Scientist: The target is a phosphohistidine phosphatase from Streptosporangiales: MPSLIVLRHAKAAAGLGLADIDRPLTDRGRRDAAETGEWLRGGGMTPDLVLCSTAVRTRETLDRLVLTTSRVEYESRIYDNDPETLLSLVREAGESGVTGGSGGSGGSGGSGGEVRTLLLVGHNPSVHQLVHDLTGRAPEAFPTCALAVIDVPDGWSELRHGTGELAAFRTPKD

The starting minibinder is: MDREEIRRRARENPELAEELVRSGKPKQAARFYMEALELGRDDPAFRRRLRRIYRRISRRLDAE

Modelled complex:
């Protein structure tokens, strides 16, 4: 049974004078991300594939998780912050093991097998809305570095509104 | 402001989220924005408007 892990990037600086895409994590954000990585490793939740937004704050969050996963795809469409786009990306990547931008398009025989654990690193509001859409049970808040583990019992191709089961929800400590 | 009032105001004036942030109420802005997204679930133009609004407040919300 596949699992989707949805992670909102950790606390980021307001970054006055920086382009939005270039805003870095705060010191607190880096600590929260490190603790989140410890939780994932301690729970045995190492993803097979990571989809990460191209924003600096999402890339830094992923780096601070310290995962052993070698398959990371940086996907600019996650930065567009549209929950329907996120759902499409998740279904496509989970099912085939790649997103549509692959240079390995000569693979009419298919790429890797179905992904068992997919990590999505993105932004509010789209990641919060995605959790709500898939589970029918949104946490009231999805703060920076919040993480939801969603079981996908019917498989990636059948993933749609209401088909996911919320298995875990975690936020940083204050 | 209760949920029904949030939903009514979000339909009429989604830009209120920006004023909530400027007034030092980022948690209310986040709740307001999420209710607005749910209202606009089947309205792509409204969702695009909401995403533009979010971009203007995201710096404050991400720092919270």

Where do they meet?

Colleague: Binder helix 3 lies against the target helix carrying P125, H128 and Q129, while the end of helix 4 reaches a basic cluster, target R8, R23 and R57. All structures and effects here are computed predictions, without experimental confirmation.

Scientist: What does Y33->L/D62->E/A63->L do to affinity?

Colleague: Sharply reduces it, by prediction, leaving no reliable pose. In the parent, Y33 rests on target P125, D62 forms salt bridges with all three cluster arginines, and A63 only grazes the target. Any of the mutations could be responsible.

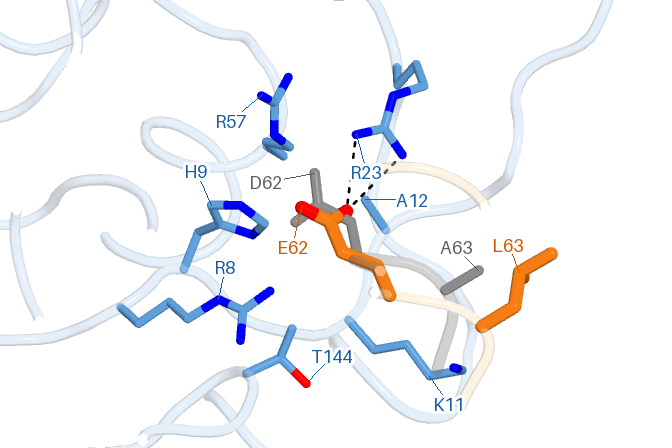
D62->E/A63->L near target R8, R23 and R57, with old side chains gray, new ones orange and target residues blue. These views use one predicted model apiece and draw its polar contacts as dashes; the text counts only contacts that most of the models share.

Scientist: Is the effect of R31->E/L39->A/Y54->T positive, negative or null?

Colleague: Positive, as modelled, so this becomes the parent. On helix 4, Y54 lay against target N124 and P125; the smaller threonine hydrogen-bonds to target N81, and the binder shifts. Neither E31 nor A39 makes lasting contact, though their contributions can't be separated out.

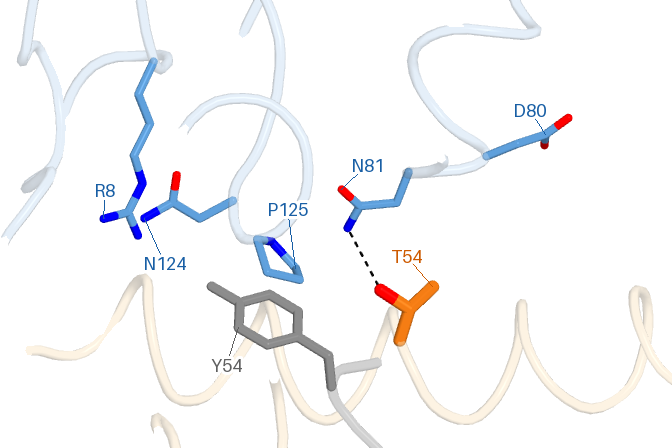
Y54->T with target N81, N124 and P125.

Scientist: Does R3->K/A30->V make it a weaker binder?

Colleague: No, stronger in prediction, and both carry forward. Position 3 stays off the interface. A30 touched target P125, whereas valine meets target H128, and binder M34 moves onto target H128 and H132. The extra nonpolar bulk may seat helix 3 better.

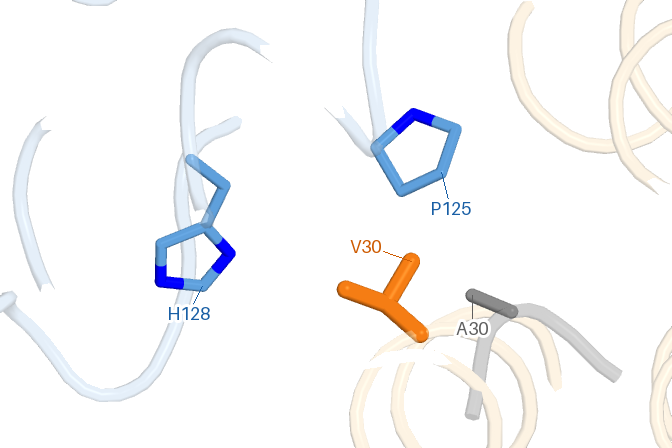
A30->V with target P125 and H128.

Scientist: What does D62->E/A63->L do in a trial without the Y33 mutation?

Colleague: Predicted affinity plunges, with no dependable pose, so the pair alone is damaging. Glutamate keeps the charge but may overshoot D62's place among the target arginines and H9. Alternatively, leucine may crowd target K11.

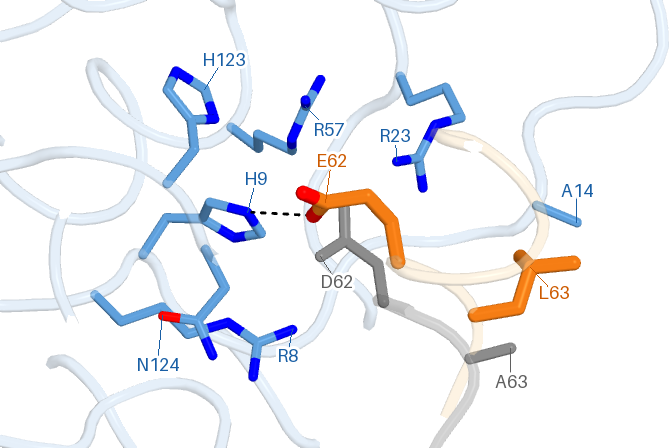
D62->E/A63->L with target R8, H9, R23 and R57.

Scientist: Which way does Y33->R/E64->Q move affinity?

Colleague: Far down, in the prediction, and the pose becomes uncertain. Arginine puts a charge where a ring covered target P125, plausibly a poor trade. Terminal E64 bonded to target K11 through its backbone, which glutamine could also do.

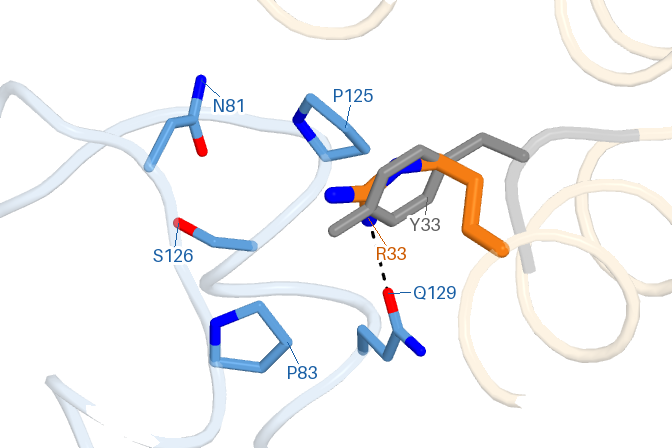
Y33->R with target P83, P125 and Q129.

Scientist: Is S58->A/E64->G a weaker binder?

Colleague: Yes, predicted to be much weaker, with no convincing placement. Alanine lacks the hydroxyl that S58, on helix 4, offers target R23 and R57, and glycine may loosen the tail.

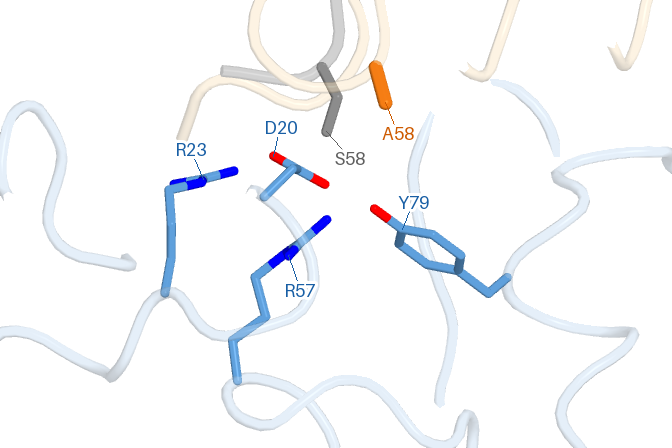
S58->A with target D20, R23 and R57.

Scientist: What happens with V30->F/R41->A/R51->Y?

Colleague: Computed affinity drops steeply and no pose is trustworthy. Loop residue R41 paired with target E84 and D133, and R51 on helix 4 lay against target D80 and D82. Removing two positive charges beside acids probably hurts, and phenylalanine may crowd target H128.

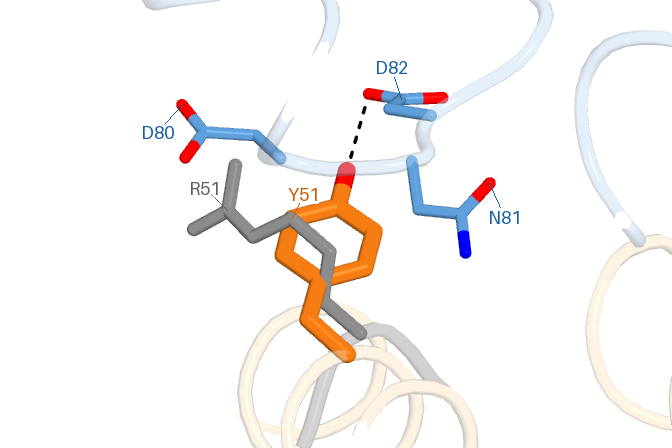
R51->Y with target D80, N81 and D82.

Scientist: Is R41->Q/R59->F positive or negative?

Colleague: Strongly negative by prediction, without a settled pose. Glutamine cannot form R41's salt bridges. R59, despite sitting near positive target R23, hydrogen-bonds to the backbone of target A14 and L18, which a phenyl ring cannot do.

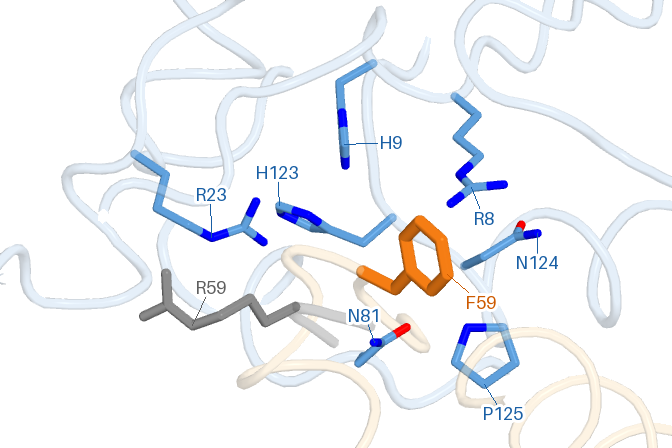
R59->F laid onto the parent's pose, with target R8, H9 and R23.

Scientist: Does V30->Q/L61->S weaken binding?

Colleague: Yes, the prediction is weaker. Q30 adds hydrogen bonds to target H128 and Q129, and S61 bonds to target R8, as L61's backbone did. But the binder shifts, taking M34 off target H128 and H132. The new bonds apparently don't repay the lost packing.

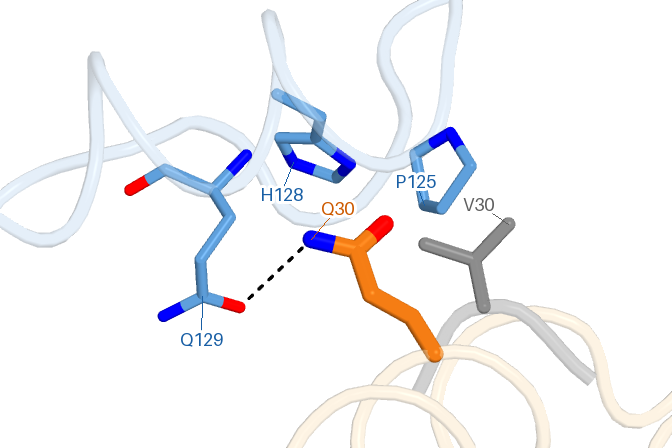
V30->Q with target P125, H128 and Q129.

Scientist: What does E38->L/L61->Q do?

Colleague: Greatly reduces expected affinity, leaving the pose unresolved. Leucine removes a possible repulsion between E38 and target D133, but also E38's hydrogen bond to target Q129. L61's bond uses its backbone, so the contacts don't explain any cost there.

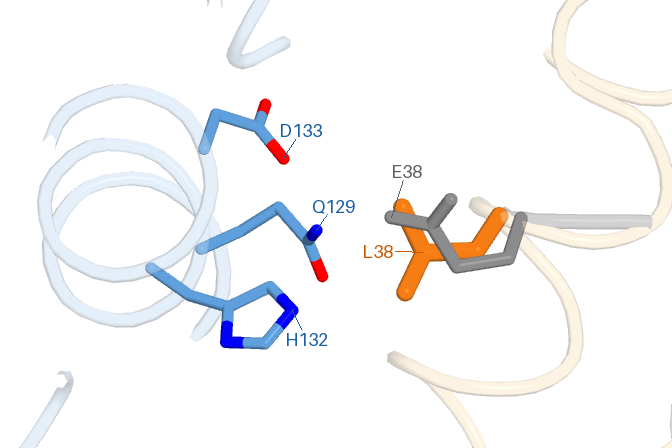
E38->L laid onto the parent's pose, with target Q129, H132 and D133.

Scientist: What is the effect of M34->S/R41->Y?

Colleague: Heavily negative, as computed, with no reliable pose. M34 spreads across target H128, Q129 and H132, a span serine is too short to cover, and tyrosine lacks R41's charge. Either loss could matter.

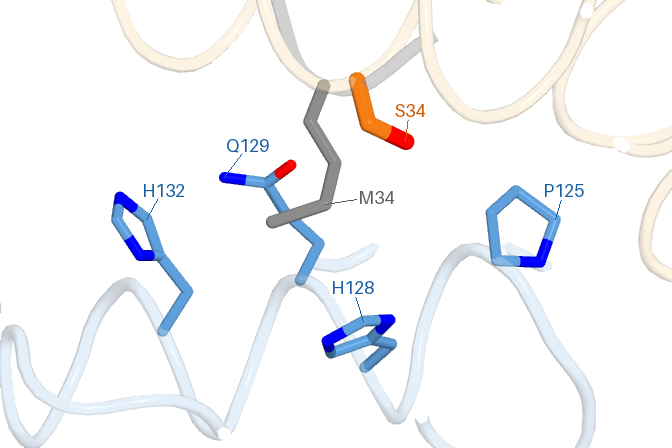
M34->S laid onto the parent's pose, with target H128, Q129 and H132.

Scientist: Is R41->S/R51->H/S58->W any weaker?

Colleague: Far weaker, in prediction. S41 loses the salt bridges, and H51 reaches target D82 but no longer D80. W58 lies on target Y79 and N81 instead of bonding to the arginines. The binder shifts, perhaps to fit that ring, and R59 loses its bonds to target A14 and L18.

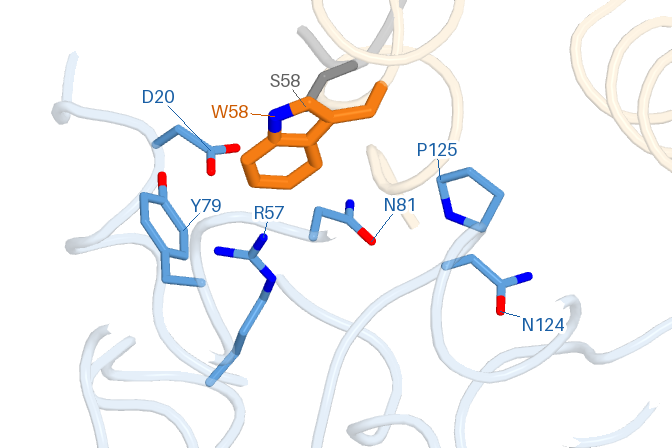
S58->W with the old binder laid onto the new pose, near target R57, Y79 and N81.

Scientist: What does L37->Y/E64->Q do to affinity?

Colleague: Raises it, by prediction, giving a new parent. On helix 3, tyrosine keeps leucine's packing against target P83 and Q129 and adds hydrogen bonds to target E84 and its backbone. Binder S58 also gains a bond to target D20. Q64 now only brushes target K11, so tyrosine is the likelier contributor, and Y33->R the likelier culprit earlier.

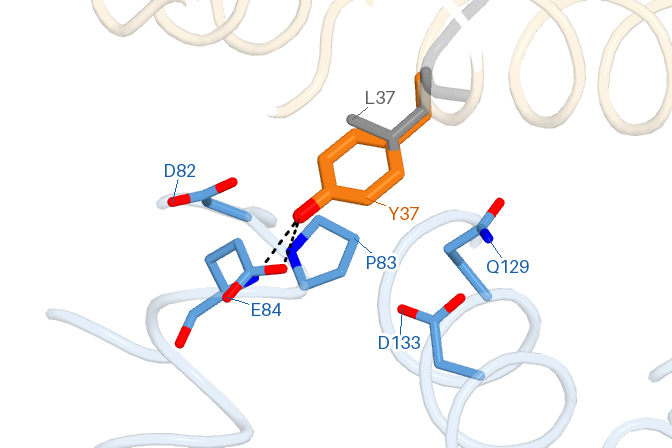
L37->Y with target P83, E84 and Q129.

Scientist: Is R47->E/L61->F positive, negative or null?

Colleague: Very negative, as modelled, with no credible placement. R47 on helix 4 formed a salt bridge with target D82, which glutamate would repel. Phenylalanine may also be too bulky beside target R8.

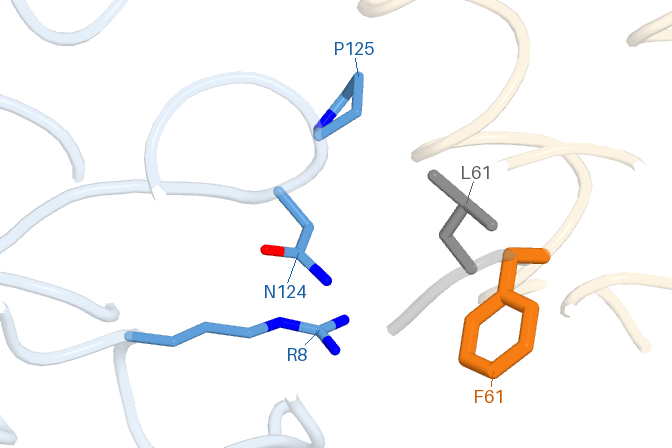
L61->F laid onto the parent's pose, with target R8, N124 and P125.

Scientist: Does D2->T/Y37->L/E38->A weaken it?

Colleague: Yes, the predicted loss is large and the pose uncertain. D2 has no lasting contact, but the other mutations remove hydrogen bonds to target E84 and Q129. Earlier parents docked with L37, so that reversal is probably not the whole cause.

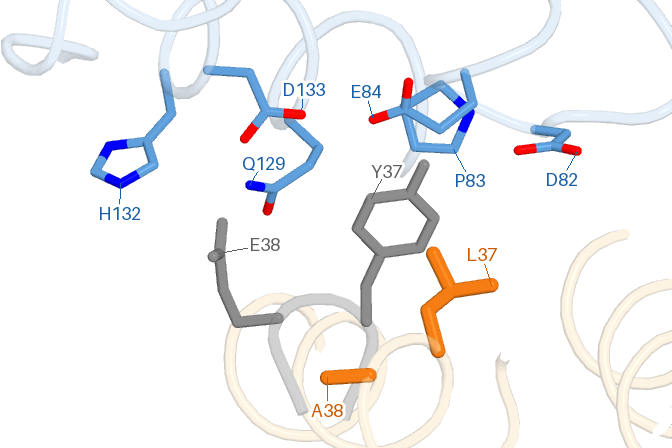
Y37->L/E38->A with target P83, E84 and Q129.

Scientist: What comes of L61->Q/Q64->D?

Colleague: Computed affinity falls a long way. Q61 keeps the backbone bond to target R8, and D64 gains one to target K11. However, binder S58 lets go of target R23 and R57, and T54 leaves target N81. Leucine may help position helix 4, though it is never changed alone.

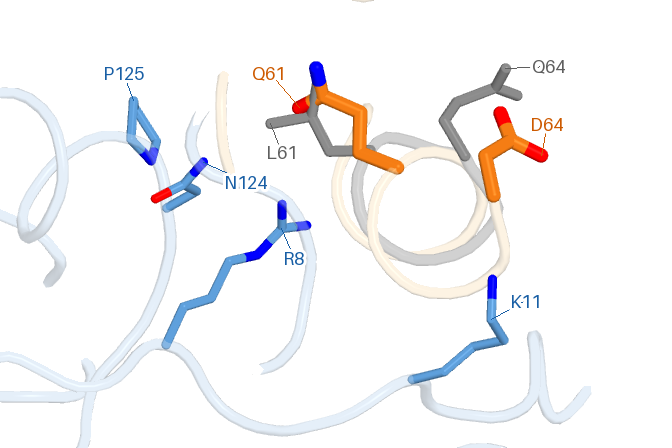
L61->Q/Q64->D with target R8 and K11.

Scientist: Which direction does Y37->L/R51->Y/R59->V take it?

Colleague: Steeply down, by prediction, with no dependable pose. Leucine gives up the bonds to target E84, tyrosine removes the charge beside target D80 and D82, and valine cannot replace R59's bonds to the backbone of target A14, G15 and L18. The blame can't be divided.

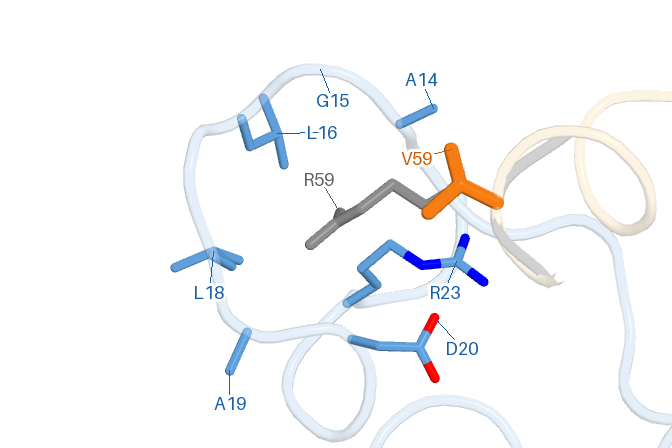
R59->V with target A14, G15, L18 and R23.

Scientist: Which design is best overall?

Colleague: The one carrying R3->K/A30->V/R31->E/L37->Y/L39->A/Y54->T/E64->Q, with a confidently modelled interface and far stronger predicted binding than the start: MDKEEIRRRARENPELAEELVRSGKPKQAVEFYMEAYEAGRDDPAFRRRLRRITRRISRRLDAQ

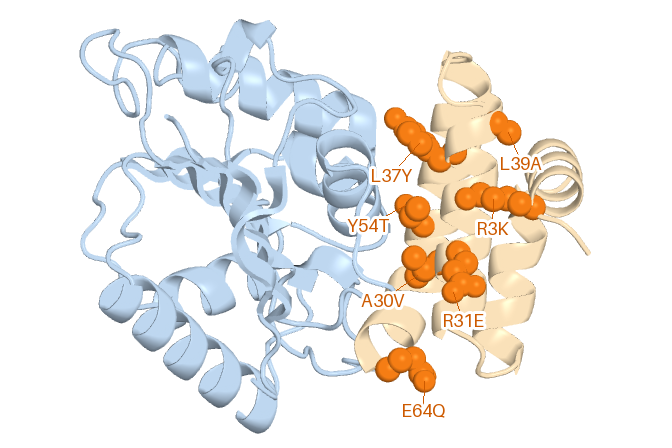
The final complex, with the target pale blue, the binder pale orange and side chains changed from the start as orange spheres.

Scientist: So what does this target want from a binder?

Colleague: On helix 3, the predictions favor nonpolar packing from V30, Y33 and M34 along the target's P125 to H132 stretch, with Y37 and E38 hydrogen-bonding to target E84 and Q129. They favor arginines at binder 41, 47, 51 and 55, facing target D80, D82, E84 and D133. On helix 4, they favor small polar T54 against target N81, S58 and D62 in the basic cluster, R59 bonding to the target's loop backbone, and leucine at 61.

Because mutations come in groups, each preference is an inference. Still, the predictions argue against removing the arginines that face acids, adding bulk at binder 58, 62 and 63, or trading nonpolar packing for extra hydrogen bonds.